# A minibinder against TsaE, mutation by mutation

The target is TsaE from Pseudomonadota, a protein involved in making the tRNA modification threonylcarbamoyladenosine.

Target sequence: MSLKQVFTCEAQLTAFAAKIAMILVSGDVVYLRGELGTGKTTFARAIIQQMGRVDSVTSPTFTLIETYDLNEVLVAHLDLYRIESEAEMEGVGLRDYLDGDWICLIEWPDRAPGMLPDPDLTIDLAYEGKGRSAVLVVTERLADRADWLK

Starting binder, 89 residues: MGVEEALREAVKEILRIPNQRRVLLMFYKKGIEEGDEEALMSKLFEIMKKQLKRKLRKKGVTLSDEELKRHFFEAAPFVLEQLRRYAEQ

Predicted complex (target, then binder):
């Protein structure tokens, strides 16, 4: 199943991300795709901020992963943009976050082919005229929940 | 701990988490309105499966997806009663 949304400003993008946050449960794997500057990190931040109050949401671009405990909901936010080798990916310890307790938000998933679980939700962000678009692709596990976005 | 006991505890643990409970109650309420218990249990299982597997593993229980689904459906009276109680709050 797929769904397209178009945003003319950042506020629309973050409001939509907040809707996504409301349908996510522990164990969900979310891929965030798109070129640099399309809003992947902003989208991930909006999801995290909707799920709980945090003092700050730190970008994982340099650390590869940041984790959040949001009122007993655990979120792992990964940015694989700078990943250079399979050994680096193994060093992240990703398996610990794929065990059902975590919501995983993964930017640049194509940088780690064969090393990631299949996603429950893929969000493809792109430039669209002066704004942005998001194309959502959902699996069967999340399809019924995604109906609430319509 | 037996499989049935571990599963019931895992279900209770998931339902204590407000974010998880909210999503599950949305499906519960719609499923009750539609009157198709088997469809409701299938949807609840897909939402809870990964969490259940993790929580069961922490209790020393490892099941295939098929075995977990069978035990989950056999536990339907318990699962639905837990959800009914929360829906009344």
């Amino acid at each position: 199943m797929s769904l397209k949304q178009v945003f003319t400003c950042e506020a629309q993008l973050t409001a939509f991300a907040a809707k996504i946050a409301m349908i996510l449960v522990s164990g969900d794997v979310v891929y965030l795709r798109g070129e640099l500057g399309t809003g992947k990190t902003t989208f991930a931040r909006a999801i995290i901020q909707q799920m709980g109050r945090v003092d700050s949401v730190t970008s994982p671009t340099f650390t590869l992963i940041e984790t959040y405990d949001l009122n007993e909901v655990l979120v792992a936010h990964l940015d694989l943009y700078r990943i250079e080798s399979e050994a680096e990916m193994e060093g992240v310890g990703l398996r610990d976050y794929l065990d059902g307790d975590w919501i995983c938000l993964i930017e640049w998933p194509d940088r780690a082919p064969g090393m990631l679980p299949d996603p429950d939700l893929t969000i493809d962000l792109a430039y669209e005229g002066k704004g942005r678009s998001a194309v959502l692709v959902v699996t069967e596990r999340l399809a019924d929940r995604a109906d609430w976005l319509k | 701990m037996g499989v049935e006991e571990a599963l019931r505890e895992a279900v209770k643990e998931i339902l204590r988490i407000p974010n998880q409970r909210r999503v599950l109650l949305m499906f519960y309420k719609k499923g009750i309105e539609e009157g198709d218990e088997e469809a409701l249990m299938s949807k609840l299982f897909e939402i809870m499966k990964k969490q259940l597997k993790r929580k069961l593993r922490k209790k020393g229980v490892t099941l295939s997806d098929e075995e977990l689904k069978r035990h989950f459906f056999e536990a339907a009276p318990f699962v639905l009663e837990q959800l009914r109680r929360y829906a009344e709050q």

The site on the target includes a helix end and loop at A21 to G27, a helical face running from E140 to W148, and an acidic loop at D99 to D101. The binder meets it mainly with helices 2 and 3.

All structures and outcomes here are computed, and none has experimental confirmation. Each round makes one mutation in the parent sequence, meaning the best binder so far.

## Round 1: E46->M

E46->M, in binder helix 3, is expected to improve binding. The glutamate offers only a backbone hydrogen bond to target R141. Methionine keeps that bond and also lies against target E140 and R141, so the gain plausibly comes from the surface its flexible side chain covers. M46 is carried forward.

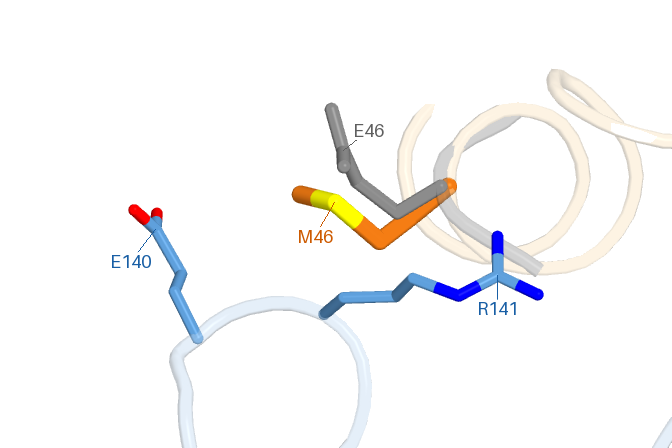
E46->M beside target E140 and R141, with the old side chain in gray, the new one in orange and target residues in blue. Each close-up shows one of several predicted models, with close polar atoms joined by dashes; the discussion ignores those that don't recur across predictions.

## Round 2: M46->S

The modelled interface after M46->S is plausibly less stable. Serine hydrogen bonds to the backbone of target R141 but gives up methionine's packing against E140 and R141. The added bond apparently does not repay that loss, and M46 stays.

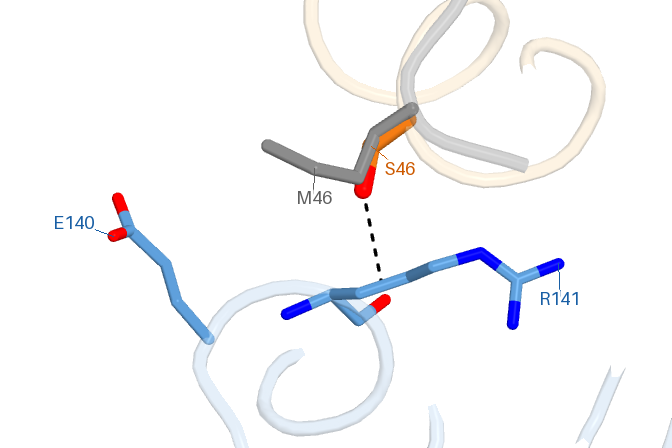
M46->S with target E140 and R141.

## Round 3: I47->D

Swapping in I47->D, in helix 3, is predicted to leave a far weaker binder. Isoleucine rests against target V25. Aspartate loses that contact, though it gains a salt bridge to target R145, and binder M46 loses its backbone bond to target R141. Burying a charge beside a nonpolar side chain probably costs more than the ion pair returns.

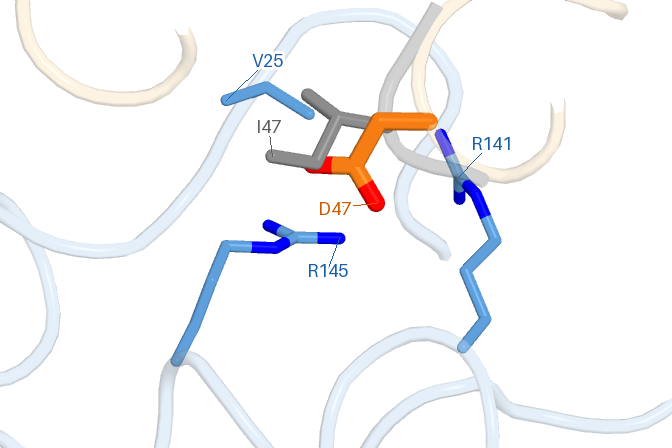
I47->D with target V25, R141 and R145.

## Round 4: R57->A

The R57->A variant's predicted affinity probably stays level with the parent sequence. This helix 3 arginine only grazes target D99, and alanine makes no lasting contact, so there seems little to lose. The mutation is not kept.

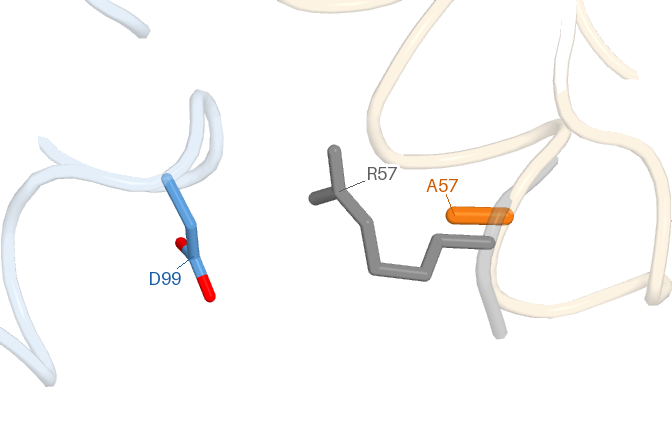
R57->A near target D99.

## Round 5: R22->K

R22->K, in helix 2, is expected to weaken binding. Arginine lies against target M22 and hydrogen bonds to its backbone, whereas lysine hardly reaches it. Both are positive, which suggests that the reach and bonding geometry of the guanidinium group matter more than charge alone.

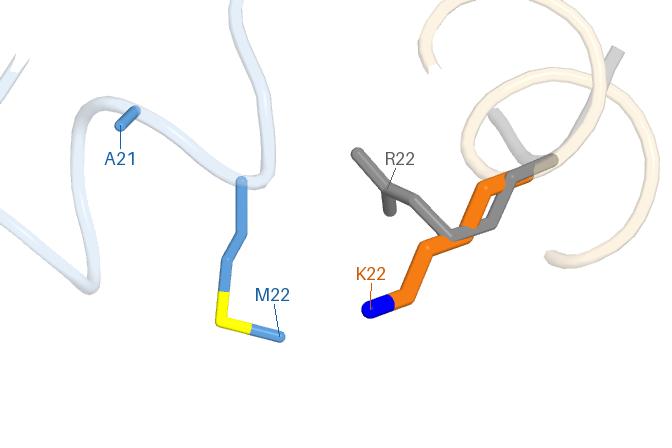
R22->K with target A21 and M22.

## Round 6: F27->V

After F27->V, in helix 2, the modelled interface is plausibly as stable as before. The ring meets target D144, R145 and W148, while valine reaches only W148. New salt bridges from binder K30 and K43 to target D147 and D144, respectively, may offset the loss. F27 stays.

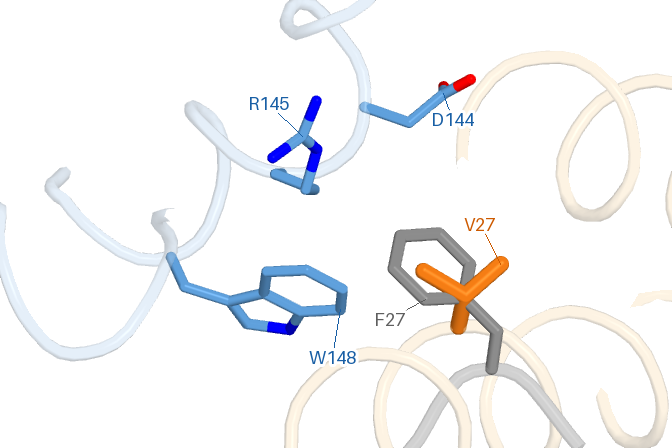
F27->V with target D144, R145 and W148.

## Round 7: R54->G

Introducing R54->G in helix 3 is predicted to give a stronger binder. Arginine forms salt bridges with target D99 and D101. Glycine merely brushes D99, and binder K58 picks up a bridge to that residue. These contacts do not readily explain a net gain. G54 joins the parent sequence.

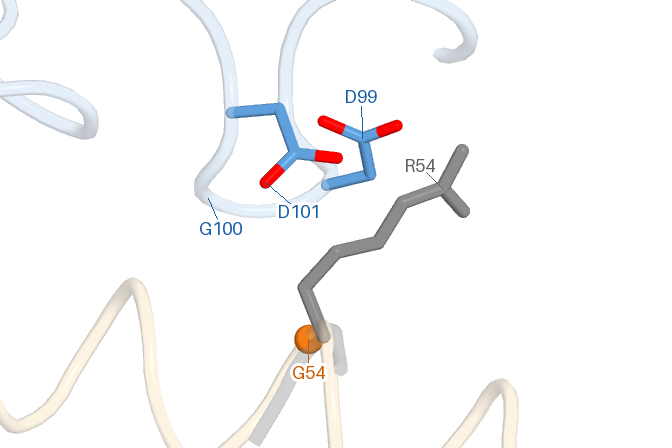
R54->G with target D99, G100 and D101.

## Round 8: Q51->S

With Q51->S, in helix 3, computed affinity probably matches the parent sequence. Glutamine sits against target S26 and bonds to its backbone, while serine only skims target G100 and D101. Binder N19 gains a hydrogen bond to the backbone of target L24, which may compensate. Q51 stays.

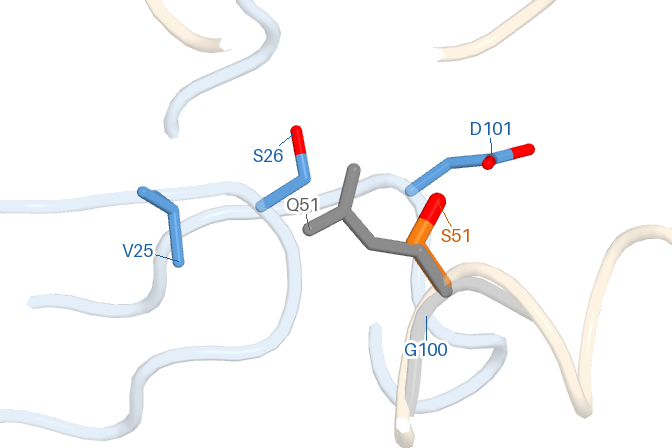
Q51->S with target V25, S26, G100 and D101.

## Round 9: F27->Y

F27->Y is expected to leave binding as is. Tyrosine covers target D144, R145 and W148 just as phenylalanine does, and its hydroxyl finds no hydrogen bond to the target. Binder K43 gains a salt bridge to target D144 without evident benefit. The parent sequence is unchanged.

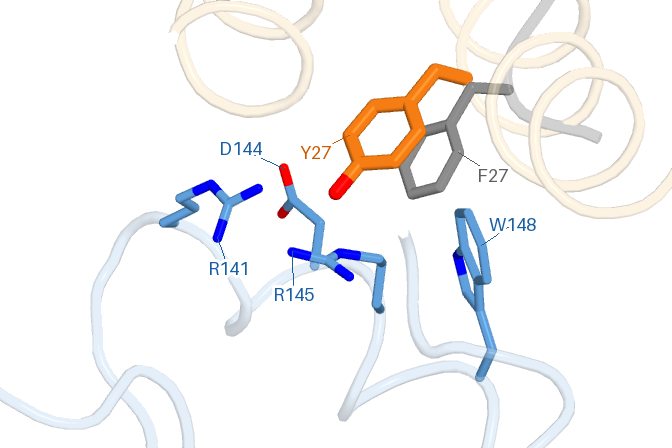
F27->Y with target R141, D144, R145 and W148.

## Round 10: Q51->L

The predicted interface after Q51->L is plausibly less stable. Leucine still touches target S26, but its side chain cannot hydrogen bond. Binder Q20 also loses its packing against target V25 and S26 and its bond to the S26 backbone. Since serine is tolerated at 51, this disturbance of Q20 is the likelier cause.

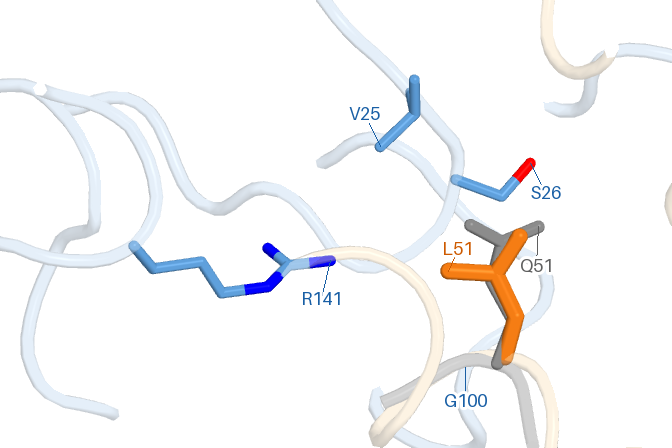
Q51->L with target V25, S26, G100 and R141.

## Round 11: Q20->D

Swapping in Q20->D, in helix 2, is predicted to make a stronger binder. Like glutamine, aspartate nestles against target V25 and S26 and bonds to both the backbone and side chain of S26. Binder N19 gains a bond to the target L24 backbone, while binder I17 leaves target E72. A shorter, charged acceptor may hold the loop more firmly. D20 is carried forward.

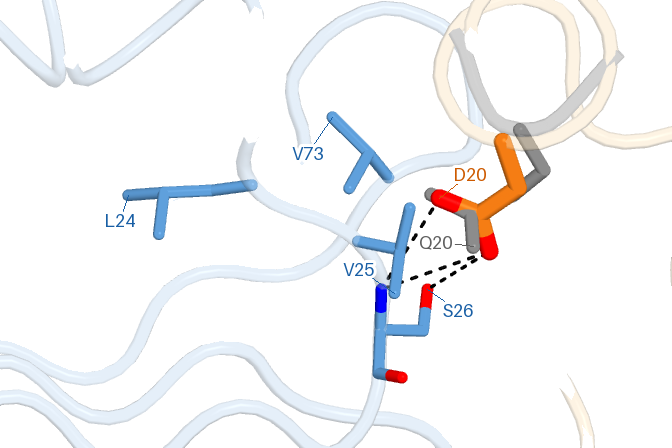
Q20->D with target L24, V25, S26 and V73.

## Round 12: F27->V

Now made alongside G54 and D20, F27->V probably leaves predicted affinity level with the parent sequence. Valine again keeps target W148 and loses D144 and R145. No new salt bridges appear this time, suggesting that the lost contacts contribute little. F27 is retained.

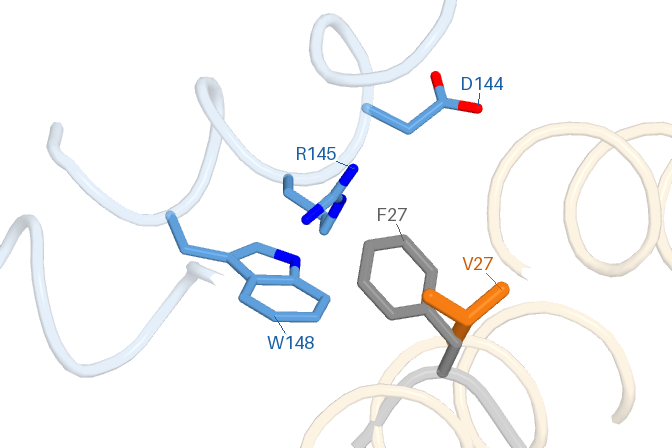
F27->V with target D144, R145 and W148.

## Round 13: K50->T

K50->T, in helix 3, is expected to leave binding unchanged. Lysine bonds to the backbone of target G27 and pairs with target D120, but sits near the like charge of target R141. Threonine still touches G27 and hydrogen bonds to R141. Lost attraction may balance the new bond and relieved repulsion. K50 stays.

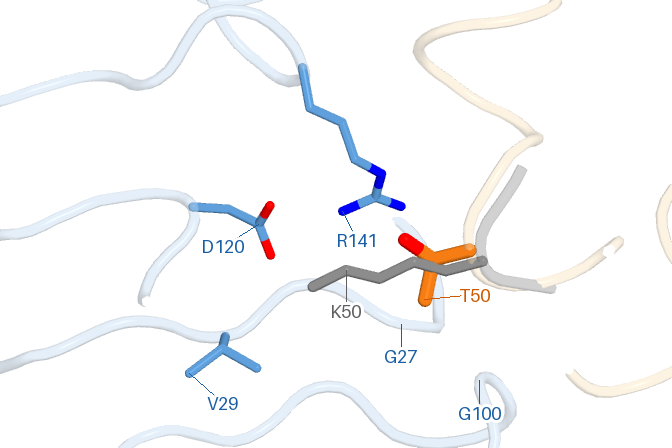
K50->T with target G27, D120 and R141.

## Round 14: F27->I

The computed interface after F27->I is plausibly just as stable. Like valine, isoleucine keeps only target W148 among the ring's partners, and binder K43 bridges to target D144. An aromatic ring appears optional here. The mutation is not adopted.

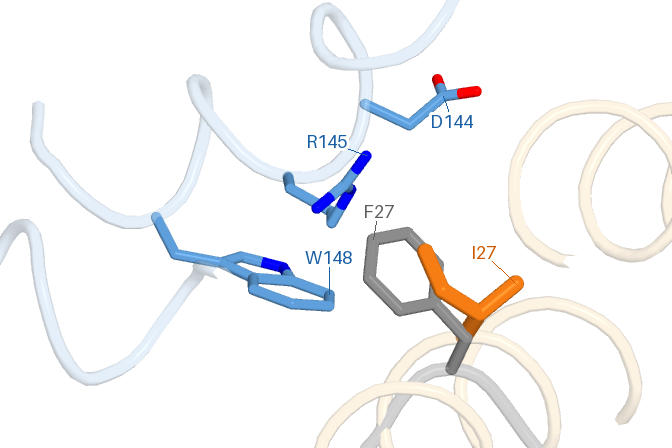
F27->I with target D144, R145 and W148.

## Round 15: V23->F

Putting V23->F into helix 2 is predicted to yield a weaker binder. Valine fits among target I23, V25 and R145. Phenylalanine also reaches target M22 and W148, but binder R22, F27 and I47 lose their packing against target M22, W148 and V25, respectively. The ring seems to crowd out its neighbors.

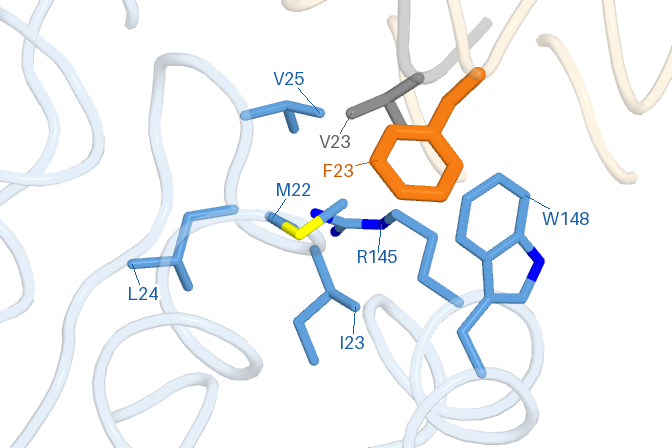
V23->F with target M22, I23, V25, R145 and W148.

## Round 16: M46->N

The M46->N variant's modelled affinity probably stays level with the parent sequence. Asparagine trades packing against target E140 for hydrogen bonds to the E140 and R141 backbones. Like methionine it lies against R141, which may be what sets both apart from glutamate and serine. M46 stays.

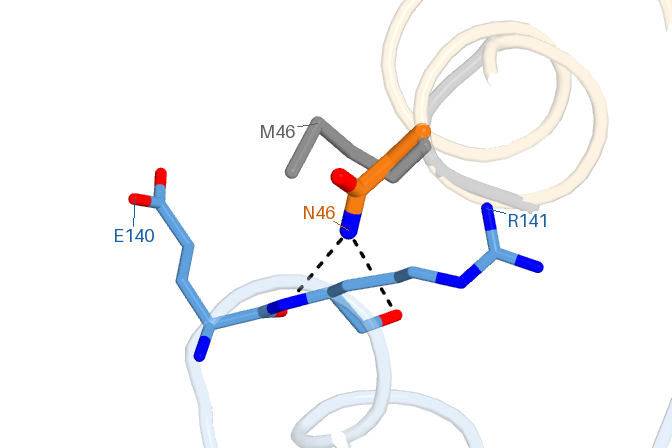
M46->N with target E140 and R141.

## Round 17: E74->R

E74->R, in helix 4, is expected to leave binding as it is. Neither side chain makes lasting contact with the target, which probably explains why reversing the charge is tolerated. Binder M46 loses its backbone bond to target R141 at no apparent cost. E74 is retained.

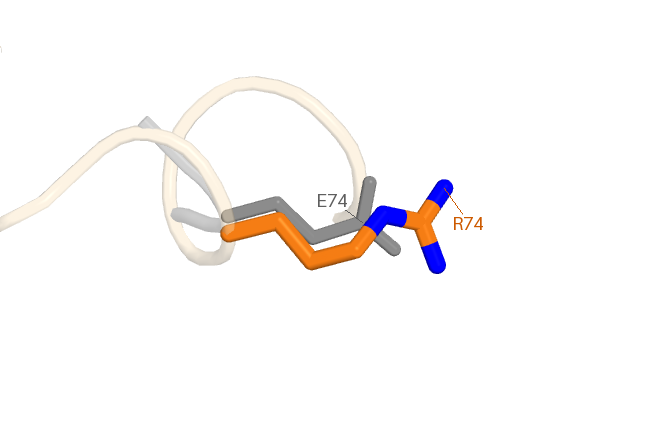
E74->R, with no target residue close enough to draw.

## Round 18: D20->W

After D20->W, the modelled interface is plausibly far less stable. Tryptophan keeps contact with target V25 and the S26 backbone but loses aspartate's packing and side-chain bond with S26. Binder M46, I47 and Q51 lose contacts too, suggesting that the bulky indole unsettles helix 3 as well.

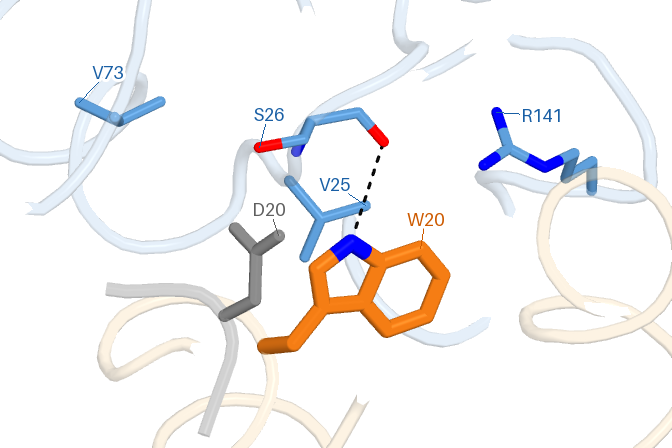
D20->W with target V25, S26, V73 and R141.

## Round 19: Q51->R

Swapping in Q51->R is predicted to leave a weaker binder. Here glutamine simply rests against target S26. Arginine adds hydrogen bonds to target S26 and the G100 backbone, plus a salt bridge to target D101. The contacts do not explain the decline, though confining a long, charged side chain may carry a cost.

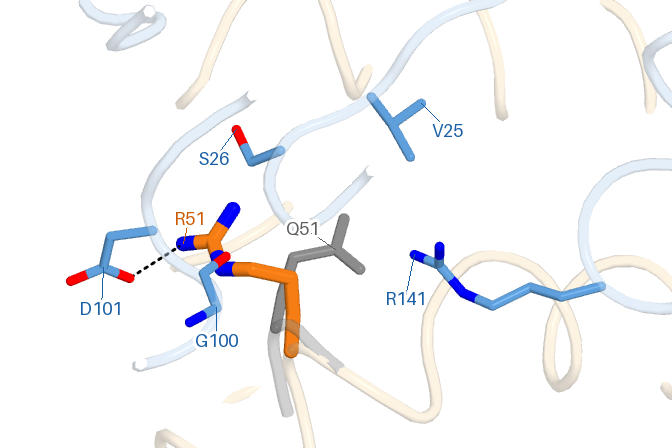
Q51->R with target S26, G100 and D101.

## The best design and what the target wants

The best design carries Q20->D, E46->M and R54->G. It is predicted to bind far better than the starting binder, and its interface is modelled with confidence.

Final sequence: MGVEEALREAVKEILRIPNDRRVLLMFYKKGIEEGDEEALMSKLFMIMKKQLKGKLRKKGVTLSDEELKRHFFEAAPFVLEQLRRYAEQ

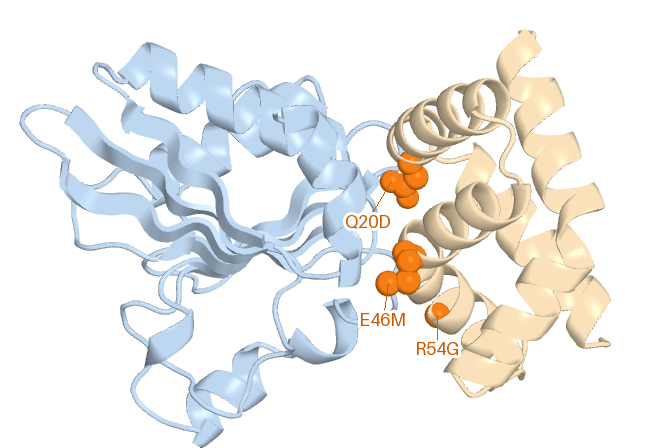
The final complex, with the target in pale blue, the binder in pale orange and the side chains that differ from the start as orange spheres.

The predictions favor a close fit around target V25 and S26. On the binder, that means a compact hydrogen bond acceptor at 20, with aspartate the best tried, a small nonpolar valine at 23 and a hydrophobic isoleucine at 47. They also favor arginine at 22 to reach the target M22 backbone, and a side chain at 46 that lies against target R141, either methionine or asparagine.

Binder position 27 accepts aromatic or branched nonpolar residues, all of which reach target W148. Position 51 takes glutamine or serine, and 50, 57 and 74 tolerate the one substitution tried at each. Glycine is favored over arginine at 54, with binder K55 and K58 pairing with the target's acidic loop in the final model.

The predictions argue most strongly against aspartate at binder position 47 and tryptophan at 20, and also against phenylalanine at 23, lysine at 22, serine at 46, and leucine or arginine at 51. An added salt bridge or a larger side chain is no reliable gain here, especially when neighboring residues lose their own contacts.